The target is a TetR family transcriptional regulator from Alcanivorax hongdengensis.

Target sequence: MESGWAGAHALTICQRAGVSRGALHHHFPDGRYGLAALLVEQLLEQQLAGMPQCDSPLATMKATLRQLAEHPDDPAQLILMELWMASRSDTRLQETVLPVIHAGSQRMMASVTEHPAPDSQSGLDTLLSRLVLQGASMQLFSRSYDRRLLQQALYRFLELLDADPGPH

Starting sequence of the 65-residue minibinder: MSHKEQIIEIIKDAIEDLKKGIKLSPTAAFALKLLIEKAGLPEKYKEIAEAISKGDLKSAEEIIN

The predicted pose of the binder on its target:
Amino acid sequence: MESGWAGAHALTICQRAGVSRGALHHHFPDGRYGLAALLVEQLLEQQLAGMPQCDSPLATMKATLRQLAEHPDDPAQLILMELWMASRSDTRLQETVLPVIHAGSQRMMASVTEHPAPDSQSGLDTLLSRLVLQGASMQLFSRSYDRRLLQQALYRFLELLDADPGPH
Amino acid sequence: MSHKEQIIEIIKDAIEDLKKGIKLSPTAAFALKLLIEKAGLPEKYKEIAEAISKGDLKSAEEIIN
Repeated sequence: MESGWAGAHALTICQRAGVSRGALHHHFPDGRYGLAALLVEQLLEQQLAGMPQCDSPLATMKATLRQLAEHPDDPAQLILMELWMASRSDTRLQETVLPVIHAGSQRMMASVTEHPAPDSQSGLDTLLSRLVLQGASMQLFSRSYDRRLLQQALYRFLELLDADPGPH
Repeated sequence: MSHKEQIIEIIKDAIEDLKKGIKLSPTAAFALKLLIEKAGLPEKYKEIAEAISKGDLKSAEEIIN
């Protein structure tokens, strides 16, 4: 299994570098961070183009889950998750991609008018939705489940959220 | 080095790896195609990335030339 930034770096470089990994590092030491930022920008632009306007963070996450369920062969969410995780241990990557992620998040949240507390039911359901998105993205990559089962599981989760919306 | 030049070098390296039997994964090909589009490279480079991910060295070499 390929890791996140090493996966994006390995998606282009590390799979090829089962023998020659070090040579690619010597050729493009700083350029790969710029490419990572360009990739993040393009992934977020594509996500924005497919998103309805949402009035809450939970609605945004539910829309994102629906996009994954409708397009389970699209690795965009996996790539974003892996770059985010890699940035935890790579300061140069973090400094390069975090501003792009923040700008994209601001654009995705542009129509949001509801800002529930993080520990409210809506806030916790938003966090749960993010965890489900990450898990489903990993399962598509690991090939542990066929894509139809993953789609059904995602729709089941969305149904569970709809059945328990919290206080009116 | 420009983003276009960096991407072309990655494509050339991927072709060399394919000669050794190392294919791009579908996820790597997806990321590369996005970079090709964002950088404004010609569409033929997306075709090359797809050929590499399918292990089709002949098509990849024909298109790049």

All structures and outcomes described here are computed predictions, not measurements.

## Mutant 1: His3Tyr, Lys20Asn, Glu50Asp

His3, in the binder's first helix, rests against target Leu35 and Leu38, while Lys20 and Glu50 make no lasting contact. Once these mutations are made, the predicted interaction stays about the same, and the starting sequence remains the working design. Tyr3 keeps both leucines and also reaches target Gly34, without evident benefit in this combination. Asn20 and Asp50 stay out of the interface.

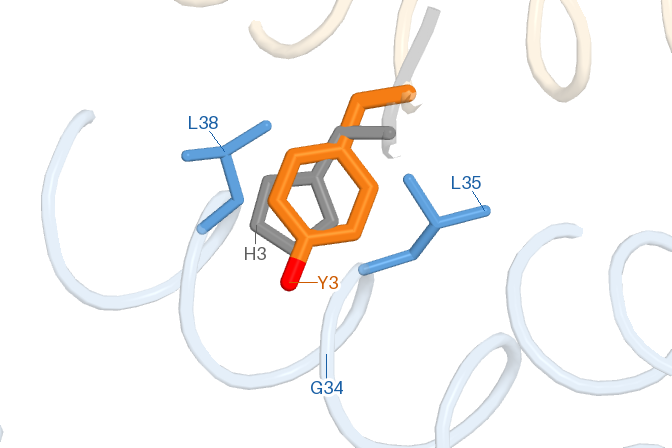
His3Tyr beside target Gly34, Leu35 and Leu38, with the old side chain gray, the new one orange and target residues blue. The close-ups each come from a single predicted structure, whose polar contacts are dashed; some don't hold up in repeat predictions, and the text doesn't count them.

## Mutant 2: Gln6Ala, Ile7Leu, Lys38Ser

In the first helix, Gln6 lies against target Gly31 and Ile7 against target Leu35. Lys38, in the second, meets target Leu38, Glu41 and Gln42 and forms salt bridges with Glu41 and Glu45. Should the binder carry these mutations, its predicted affinity holds roughly steady, so they are not adopted. The binder shifts, Ala6 and Leu7 both touch target Leu35, and Ser38 hydrogen-bonds to target Gln42. The salt bridges thus appear dispensable, at least with these accompanying changes.

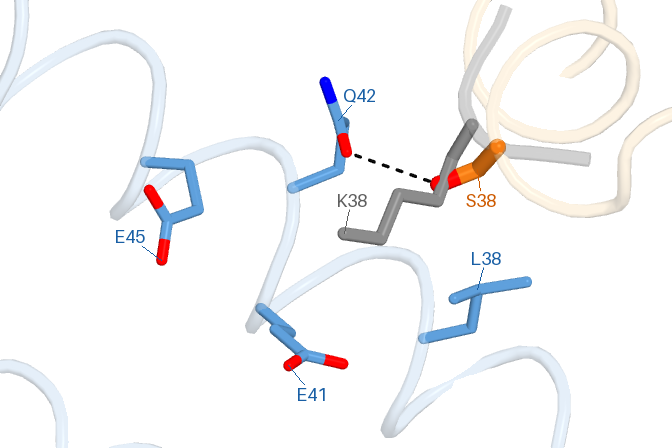
Lys38Ser with target Leu38, Glu41, Gln42 and Glu45.

## Mutant 3: Gln6Trp, Thr27Ile, Lys38Leu

Gln6 covers target Gly31, Thr27 in the second helix meets target Ile79, and Lys38 pairs with the two target glutamates. Introducing these mutations sharply decreases the predicted affinity, and the working design stands. No reliable binding position emerges. All three replace polar side chains with hydrophobic ones, and the bulky tryptophan may be hard to accommodate, but the cause cannot be assigned.

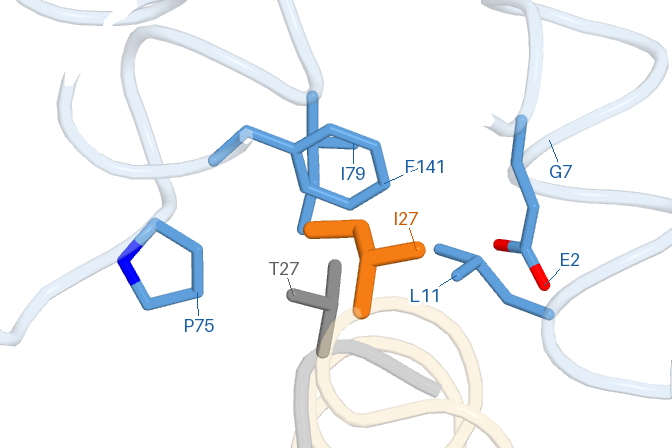
Thr27Ile, laid onto the earlier pose, near target Pro75, Ile79 and Phe141.

## Mutant 4: His3Tyr, Gln6Met, Ala39Val

His3 touches target Leu35 and Leu38, Gln6 touches target Gly31, and Ala39 has no regular partner. Once these mutations are introduced, the modelled interaction strengthens, and this becomes the working design.

Tyr3 again adds target Gly34, Met6 extends to target Phe28, and Val39 grazes target Leu38. The binder repositions, bringing its Phe30 against target Leu43. Flexible, nonpolar methionine plausibly suits an aromatic neighbor better than an amide does, although this mutant alone cannot divide the credit.

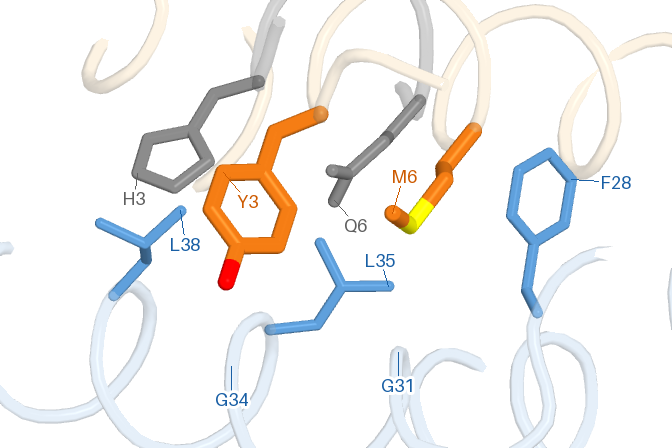
His3Tyr and Gln6Met with target Phe28, Gly31, Gly34, Leu35 and Leu38.

## Mutant 5: Ile10Val, Leu32Ser, Glu37Gln

Ile10, in the first helix, contacts target Ile13 and Arg16. In the second, Leu32 brushes target Ile13, and Glu37 brushes target Gln42 and Gln46. Against the working design, the predicted outcome is a large loss, and the mutations are dropped. The complex has no dependable arrangement. Trimming two hydrophobic residues near target Ile13 may weaken that contact or the binder's own core.

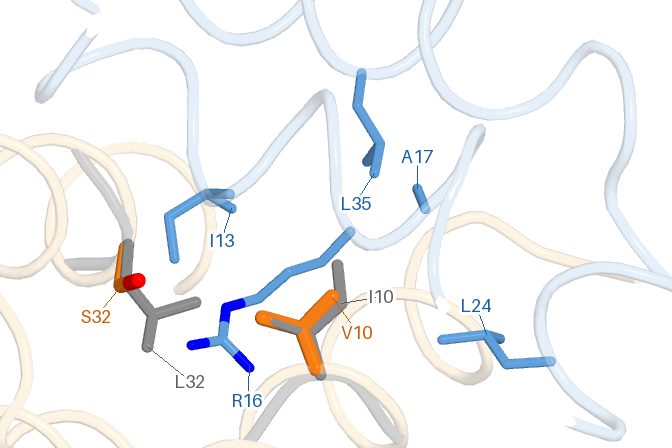
Ile10Val and Leu32Ser, laid onto the earlier pose, near target Ile13, Arg16 and Ala17.

## Mutant 6: Phe30Arg, Ala31Gly, Leu35Ile

All three sites lie in the second helix. Phe30 meets target Leu43, Pro75 and Ile79, Ala31 meets target Leu39, and the binder's Leu35 sits against target Leu35, Leu38 and Leu39. Once these mutations are made, the predicted interaction is severely undermined, and none is kept. The binder finds no clear placement. Possible causes include a charge on a nonpolar surface, a helix loosened by glycine and the altered branching of isoleucine.

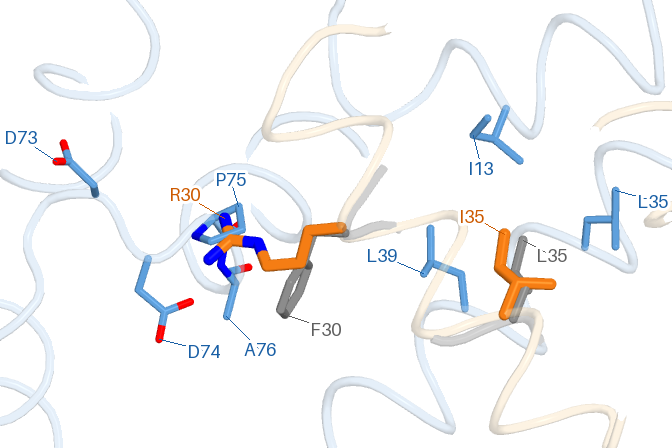
Phe30Arg and Leu35Ile, laid onto the earlier pose, near target Leu35, Leu39 and Pro75.

## Mutant 7: Leu32Glu, Leu35Asn, Lys38Phe

Leu32 lightly touches target Ile13, the binder's Leu35 lies among the three target leucines, and Lys38 forms a salt bridge with target Glu41. Should the binder carry these mutations, its expected affinity falls steeply, so the working design is retained. No trustworthy complex results. The pattern of polarity is inverted, with polar groups facing hydrocarbon and a ring facing an acid, which probably suits neither surface.

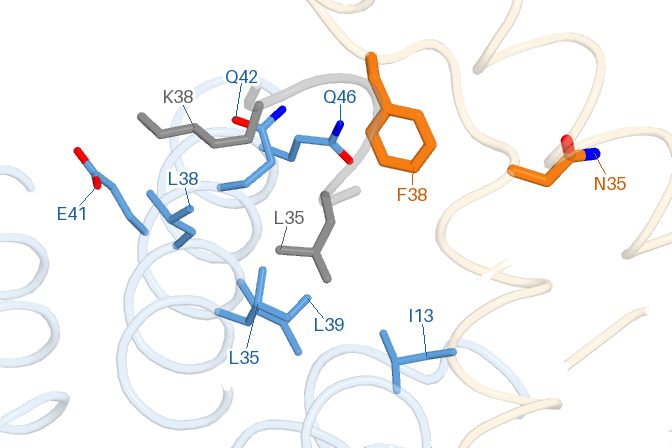
Lys38Phe and Leu35Asn, laid onto the earlier pose, near target Leu35, Leu38, Leu39 and Glu41.

## Mutant 8: Lys23Pro, Glu50Asp, Ile64Phe

Lys23 sits in a loop, Glu50 in the third helix and Ile64 in the fourth, and none consistently touches the target. Introducing these mutations increases the predicted affinity, and all three enter the working design.

The new residues also stay clear of the target, and the binder's Phe30 loses target Leu43, so the contacts do not explain the gain. Proline might stiffen the loop, or phenylalanine might improve internal packing, but both ideas are conjecture.

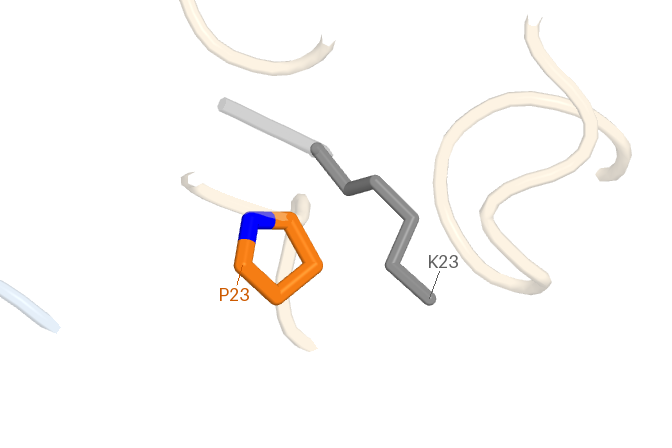
Lys23Pro, with no target residue close enough to be drawn.

## Mutant 9: Met1Phe, Phe30Arg, Leu35Arg

Met1 skims target Leu24 and Phe28, Phe30 rests on target Pro75 and Ile79, and the binder's Leu35 occupies the leucine patch. Once these mutations are introduced, the modelled interaction weakens greatly, and they are discarded. The binding position becomes uncertain. Arginine is costly to remove from water, and placing two on largely nonpolar sites is a likely reason.

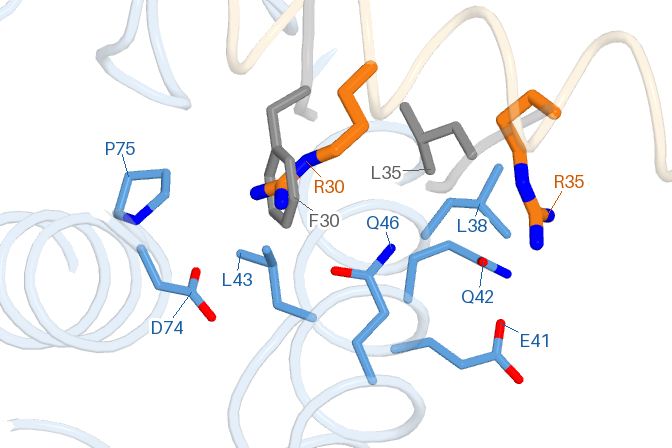
Leu35Arg and Phe30Arg near target Leu38, Leu43, Asp74 and Pro75.

## Mutant 10: Tyr3Ala

In the working design, Tyr3 spreads across target Phe28, Gly34, Leu35 and Leu38. The predicted outcome for Tyr3Ala is a loss, so tyrosine stays. Alanine only grazes the two leucines, and the binder's Leu35 loses touch with target Leu35. This single mutation suggests that a broad ring is useful here. Since tyrosine brought no clear gain over histidine in mutant 1, the ring may matter more than its identity.

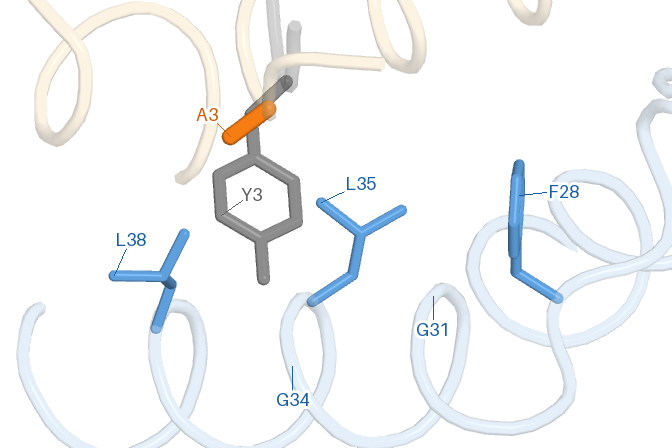
Tyr3Ala with target Phe28, Gly34, Leu35 and Leu38.

## Mutant 11: Leu24Ile, Phe30Ile, Leu35Val

The binder's Leu24, in a loop, just reaches target Ile13. Its Phe30 covers target Pro75 and Ile79, and its Leu35 meets the three target leucines. Once these mutations are made, the predicted interaction is badly undermined, and the working design is unchanged.

Each replacement gives up a target partner: Ile24 loses Ile13, Ile30 loses Ile79, and Val35 loses Leu38. Tyr3 also parts from target Leu35. All the new side chains are hydrophobic, so reach and shape apparently matter too.

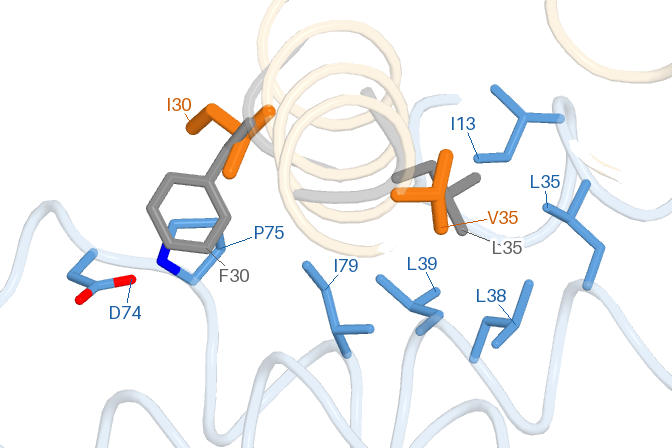
Leu35Val and Phe30Ile with target Leu35, Leu38, Leu39, Pro75 and Ile79.

## Mutant 12: Met1Tyr, Ala31Lys, Lys38Leu

Met1 lightly touches target Leu24 and Phe28, Ala31 fits against target Ala10 and Leu39, and Lys38 pairs with target Glu41 and Glu45. Should the binder carry these mutations, its expected affinity drops markedly, and they are set aside. No credible docked structure appears. A long, charged lysine may not fit the space alanine fills, though the other mutations could contribute.

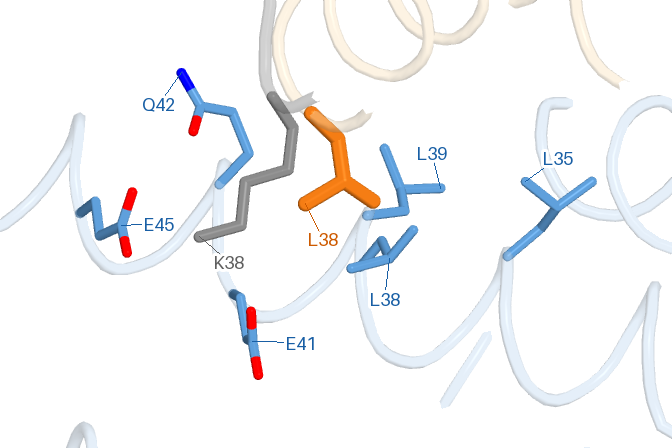
Lys38Leu, laid onto the earlier pose, near target Leu38, Glu41, Gln42 and Glu45.

## Mutant 13: Tyr3Ser, Met6Leu, Lys38His

Tyr3 and Met6 share target Phe28, with Tyr3 also on the leucine patch and Met6 on target Gly31. Lys38 makes its two salt bridges. Introducing these mutations greatly decreases the predicted affinity, and none is carried forward.

Ser3 has no lasting contact, and Leu6 trades target Phe28 for Ala17 and Leu35. His38 replaces the salt bridges with a hydrogen bond to target Gln42, while the binder's Ala31 and Leu34 also lose contacts. Mutant 2 tolerated a similar exchange at position 38, so the missing ring at position 3 is a stronger suspect.

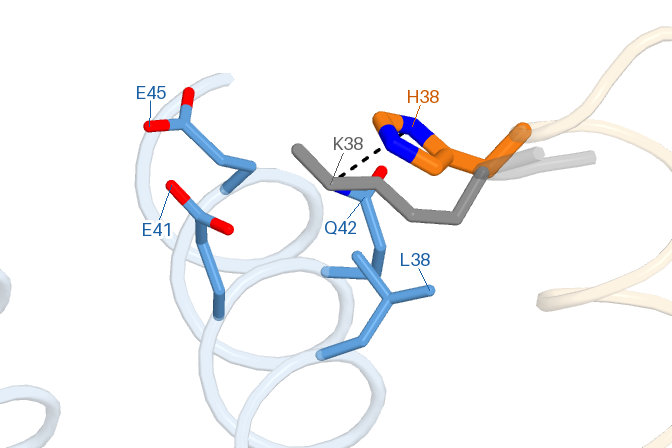
Lys38His with target Leu38, Glu41, Gln42 and Glu45.

## Mutant 14: Met6Gln

Met6 lies against target Phe28 and Gly31, and this mutation restores the starting residue. Once it is introduced, the modelled interaction weakens, so methionine is retained. Gln6 misses Phe28 and only brushes target Gly31, Arg32 and Leu35, while the binder's Leu34 loses target Gln46. The two side chains are similar in length, which points to methionine's nonpolar character and supports a role for it in mutant 4.

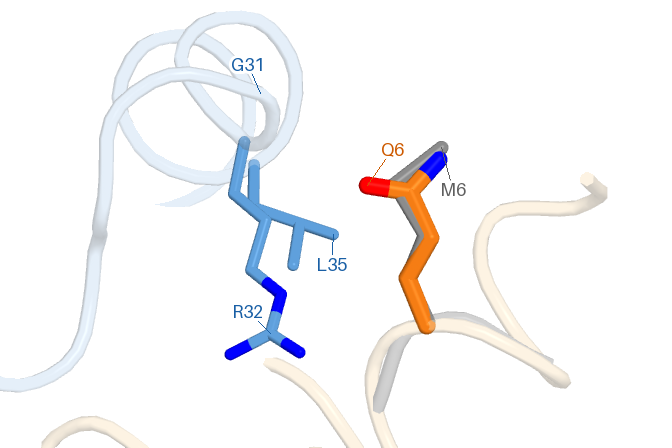
Met6Gln, with the old binder laid onto the new pose, near target Gly31, Arg32 and Leu35.

## Mutant 15: Tyr3Val, Thr27Met, Lys38Tyr

Tyr3 covers target Phe28, Gly34, Leu35 and Leu38, Thr27 touches target Ile79, and Lys38 reaches the target glutamates. Relative to the working design, the predicted outcome is a heavy loss, and the mutations are rejected. The binder cannot be placed with confidence. Removing the ring at position 3 plausibly contributes, as in mutant 10, but the other effects cannot be separated.

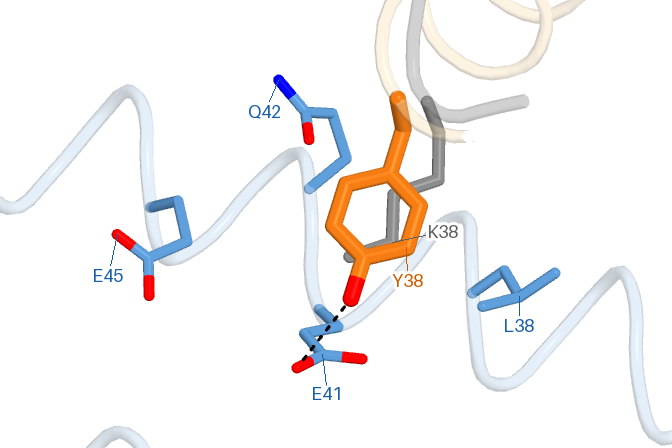
Lys38Tyr near target Leu38, Glu41, Gln42 and Glu45.

## Mutant 16: Tyr3Asn, Phe30Met, Leu35Ile

The binder's Tyr3 and Leu35 share target Leu35 and Leu38, and its Phe30 rests on target Pro75 and Ile79. Once these mutations are made, the predicted interaction is strongly undermined, and the working design stays.

The binder moves: Asn3 now meets target Leu24, Met30 meets target Leu39 and Gln42, and Ile35 meets target Phe28 and Leu35. Its Pro26 gains contacts and Thr27 hydrogen-bonds to target Glu82, but its Met6, Ile7 and Ala31 each lose a partner. The new contacts apparently cannot replace the original hydrophobic fit.

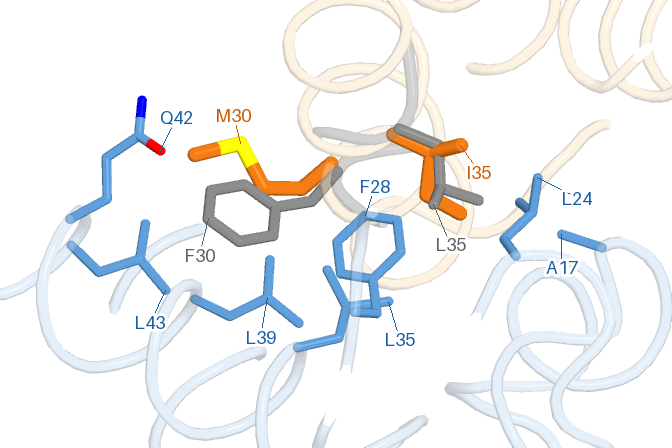
Phe30Met and Leu35Ile, with the old binder laid onto the new pose, near target Phe28, Leu35, Leu39 and Gln42.

## Mutant 17: Leu34Ala

Leu34, in the second helix, contacts target Leu39, Gln42, Leu43 and Gln46. Should the binder carry Leu34Ala, its predicted affinity rises, and this becomes the working design. Ala34 only skims the first three of those residues, while the binder's Phe30 gains target Ala76. Leucine may have crowded this partly polar site, with helix-favoring alanine letting the neighboring ring settle better.

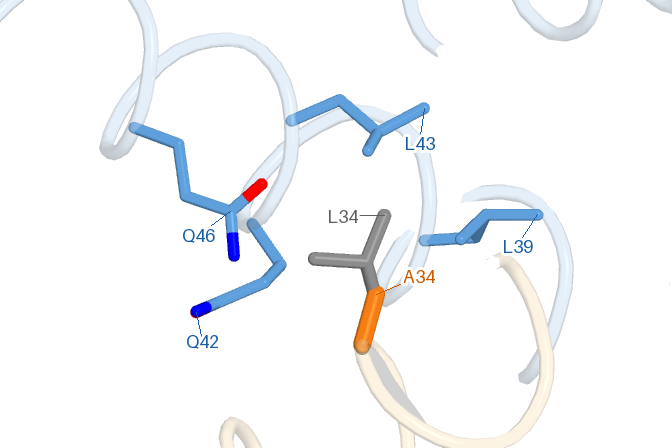
Leu34Ala with target Leu39, Gln42, Leu43 and Gln46.

## Mutant 18: Leu35Ala

The binder's Leu35 nestles against target Leu35, Leu38 and Leu39. Introducing Leu35Ala sharply decreases the predicted affinity, so leucine is kept.

Ala35 makes only faint contact with target Leu35 and Leu39. Tyr3 loses target Leu35, and the binder's Asp13 loses a salt bridge to target Arg21, although Met6 and Ile10 gain target Ala17. This isolated change suggests that leucine anchors the interface, consistent with the losses in every other mutant that replaces it.

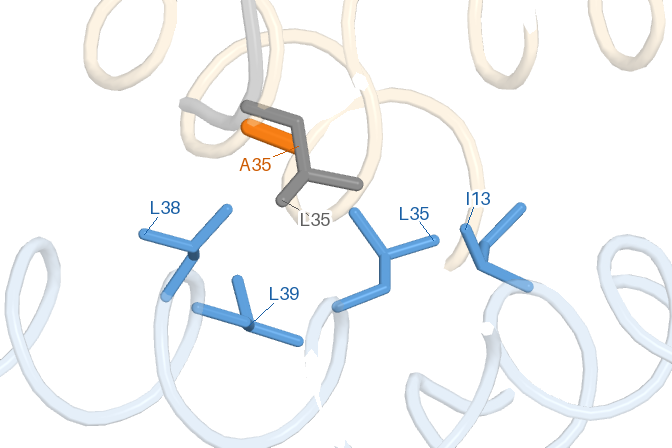
Leu35Ala with target Ile13, Leu35, Leu38 and Leu39.

## What the target wants

The best design overall is mutant 17, which is predicted to bind far better than the start. It carries His3Tyr, Gln6Met, Lys23Pro, Leu34Ala, Ala39Val, Glu50Asp and Ile64Phe.

Its sequence is: MSYKEMIIEIIKDAIEDLKKGIPLSPTAAFALKALIEKVGLPEKYKEIADAISKGDLKSAEEIFN

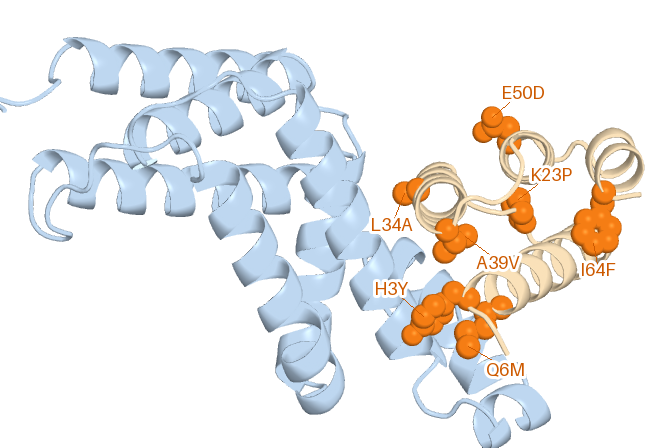
The whole final complex, with the target pale blue, the binder pale orange and side chains that differ from the start as orange spheres.

The predictions favor a closely shaped hydrophobic face over target Leu35, Leu38 and Leu39. Single mutations support leucine at binder position 35, a ring such as tyrosine at 3, methionine at 6 reaching target Phe28, and alanine in preference to leucine at 34. Evidence from combined mutations alone favors keeping Phe30 against target Pro75, Ala76 and Ile79, and a small Ala31 against target Ala10 and Leu39.

Charged residues complete the modelled interface. The binder's Glu9 and Asp13 pair with target Arg21, its Asp17 with target Arg16, and its Lys38 with target Glu41 and Glu45. None is tested alone, and serine at 38 is tolerated in one combination.

The predictions argue against shortening the side chains at 3 and 35, or putting glutamine at 6. With less certainty, they disfavor polar or beta-branched residues at 30 and 35, lysine or glycine at 31, and bulky hydrophobic residues at 38.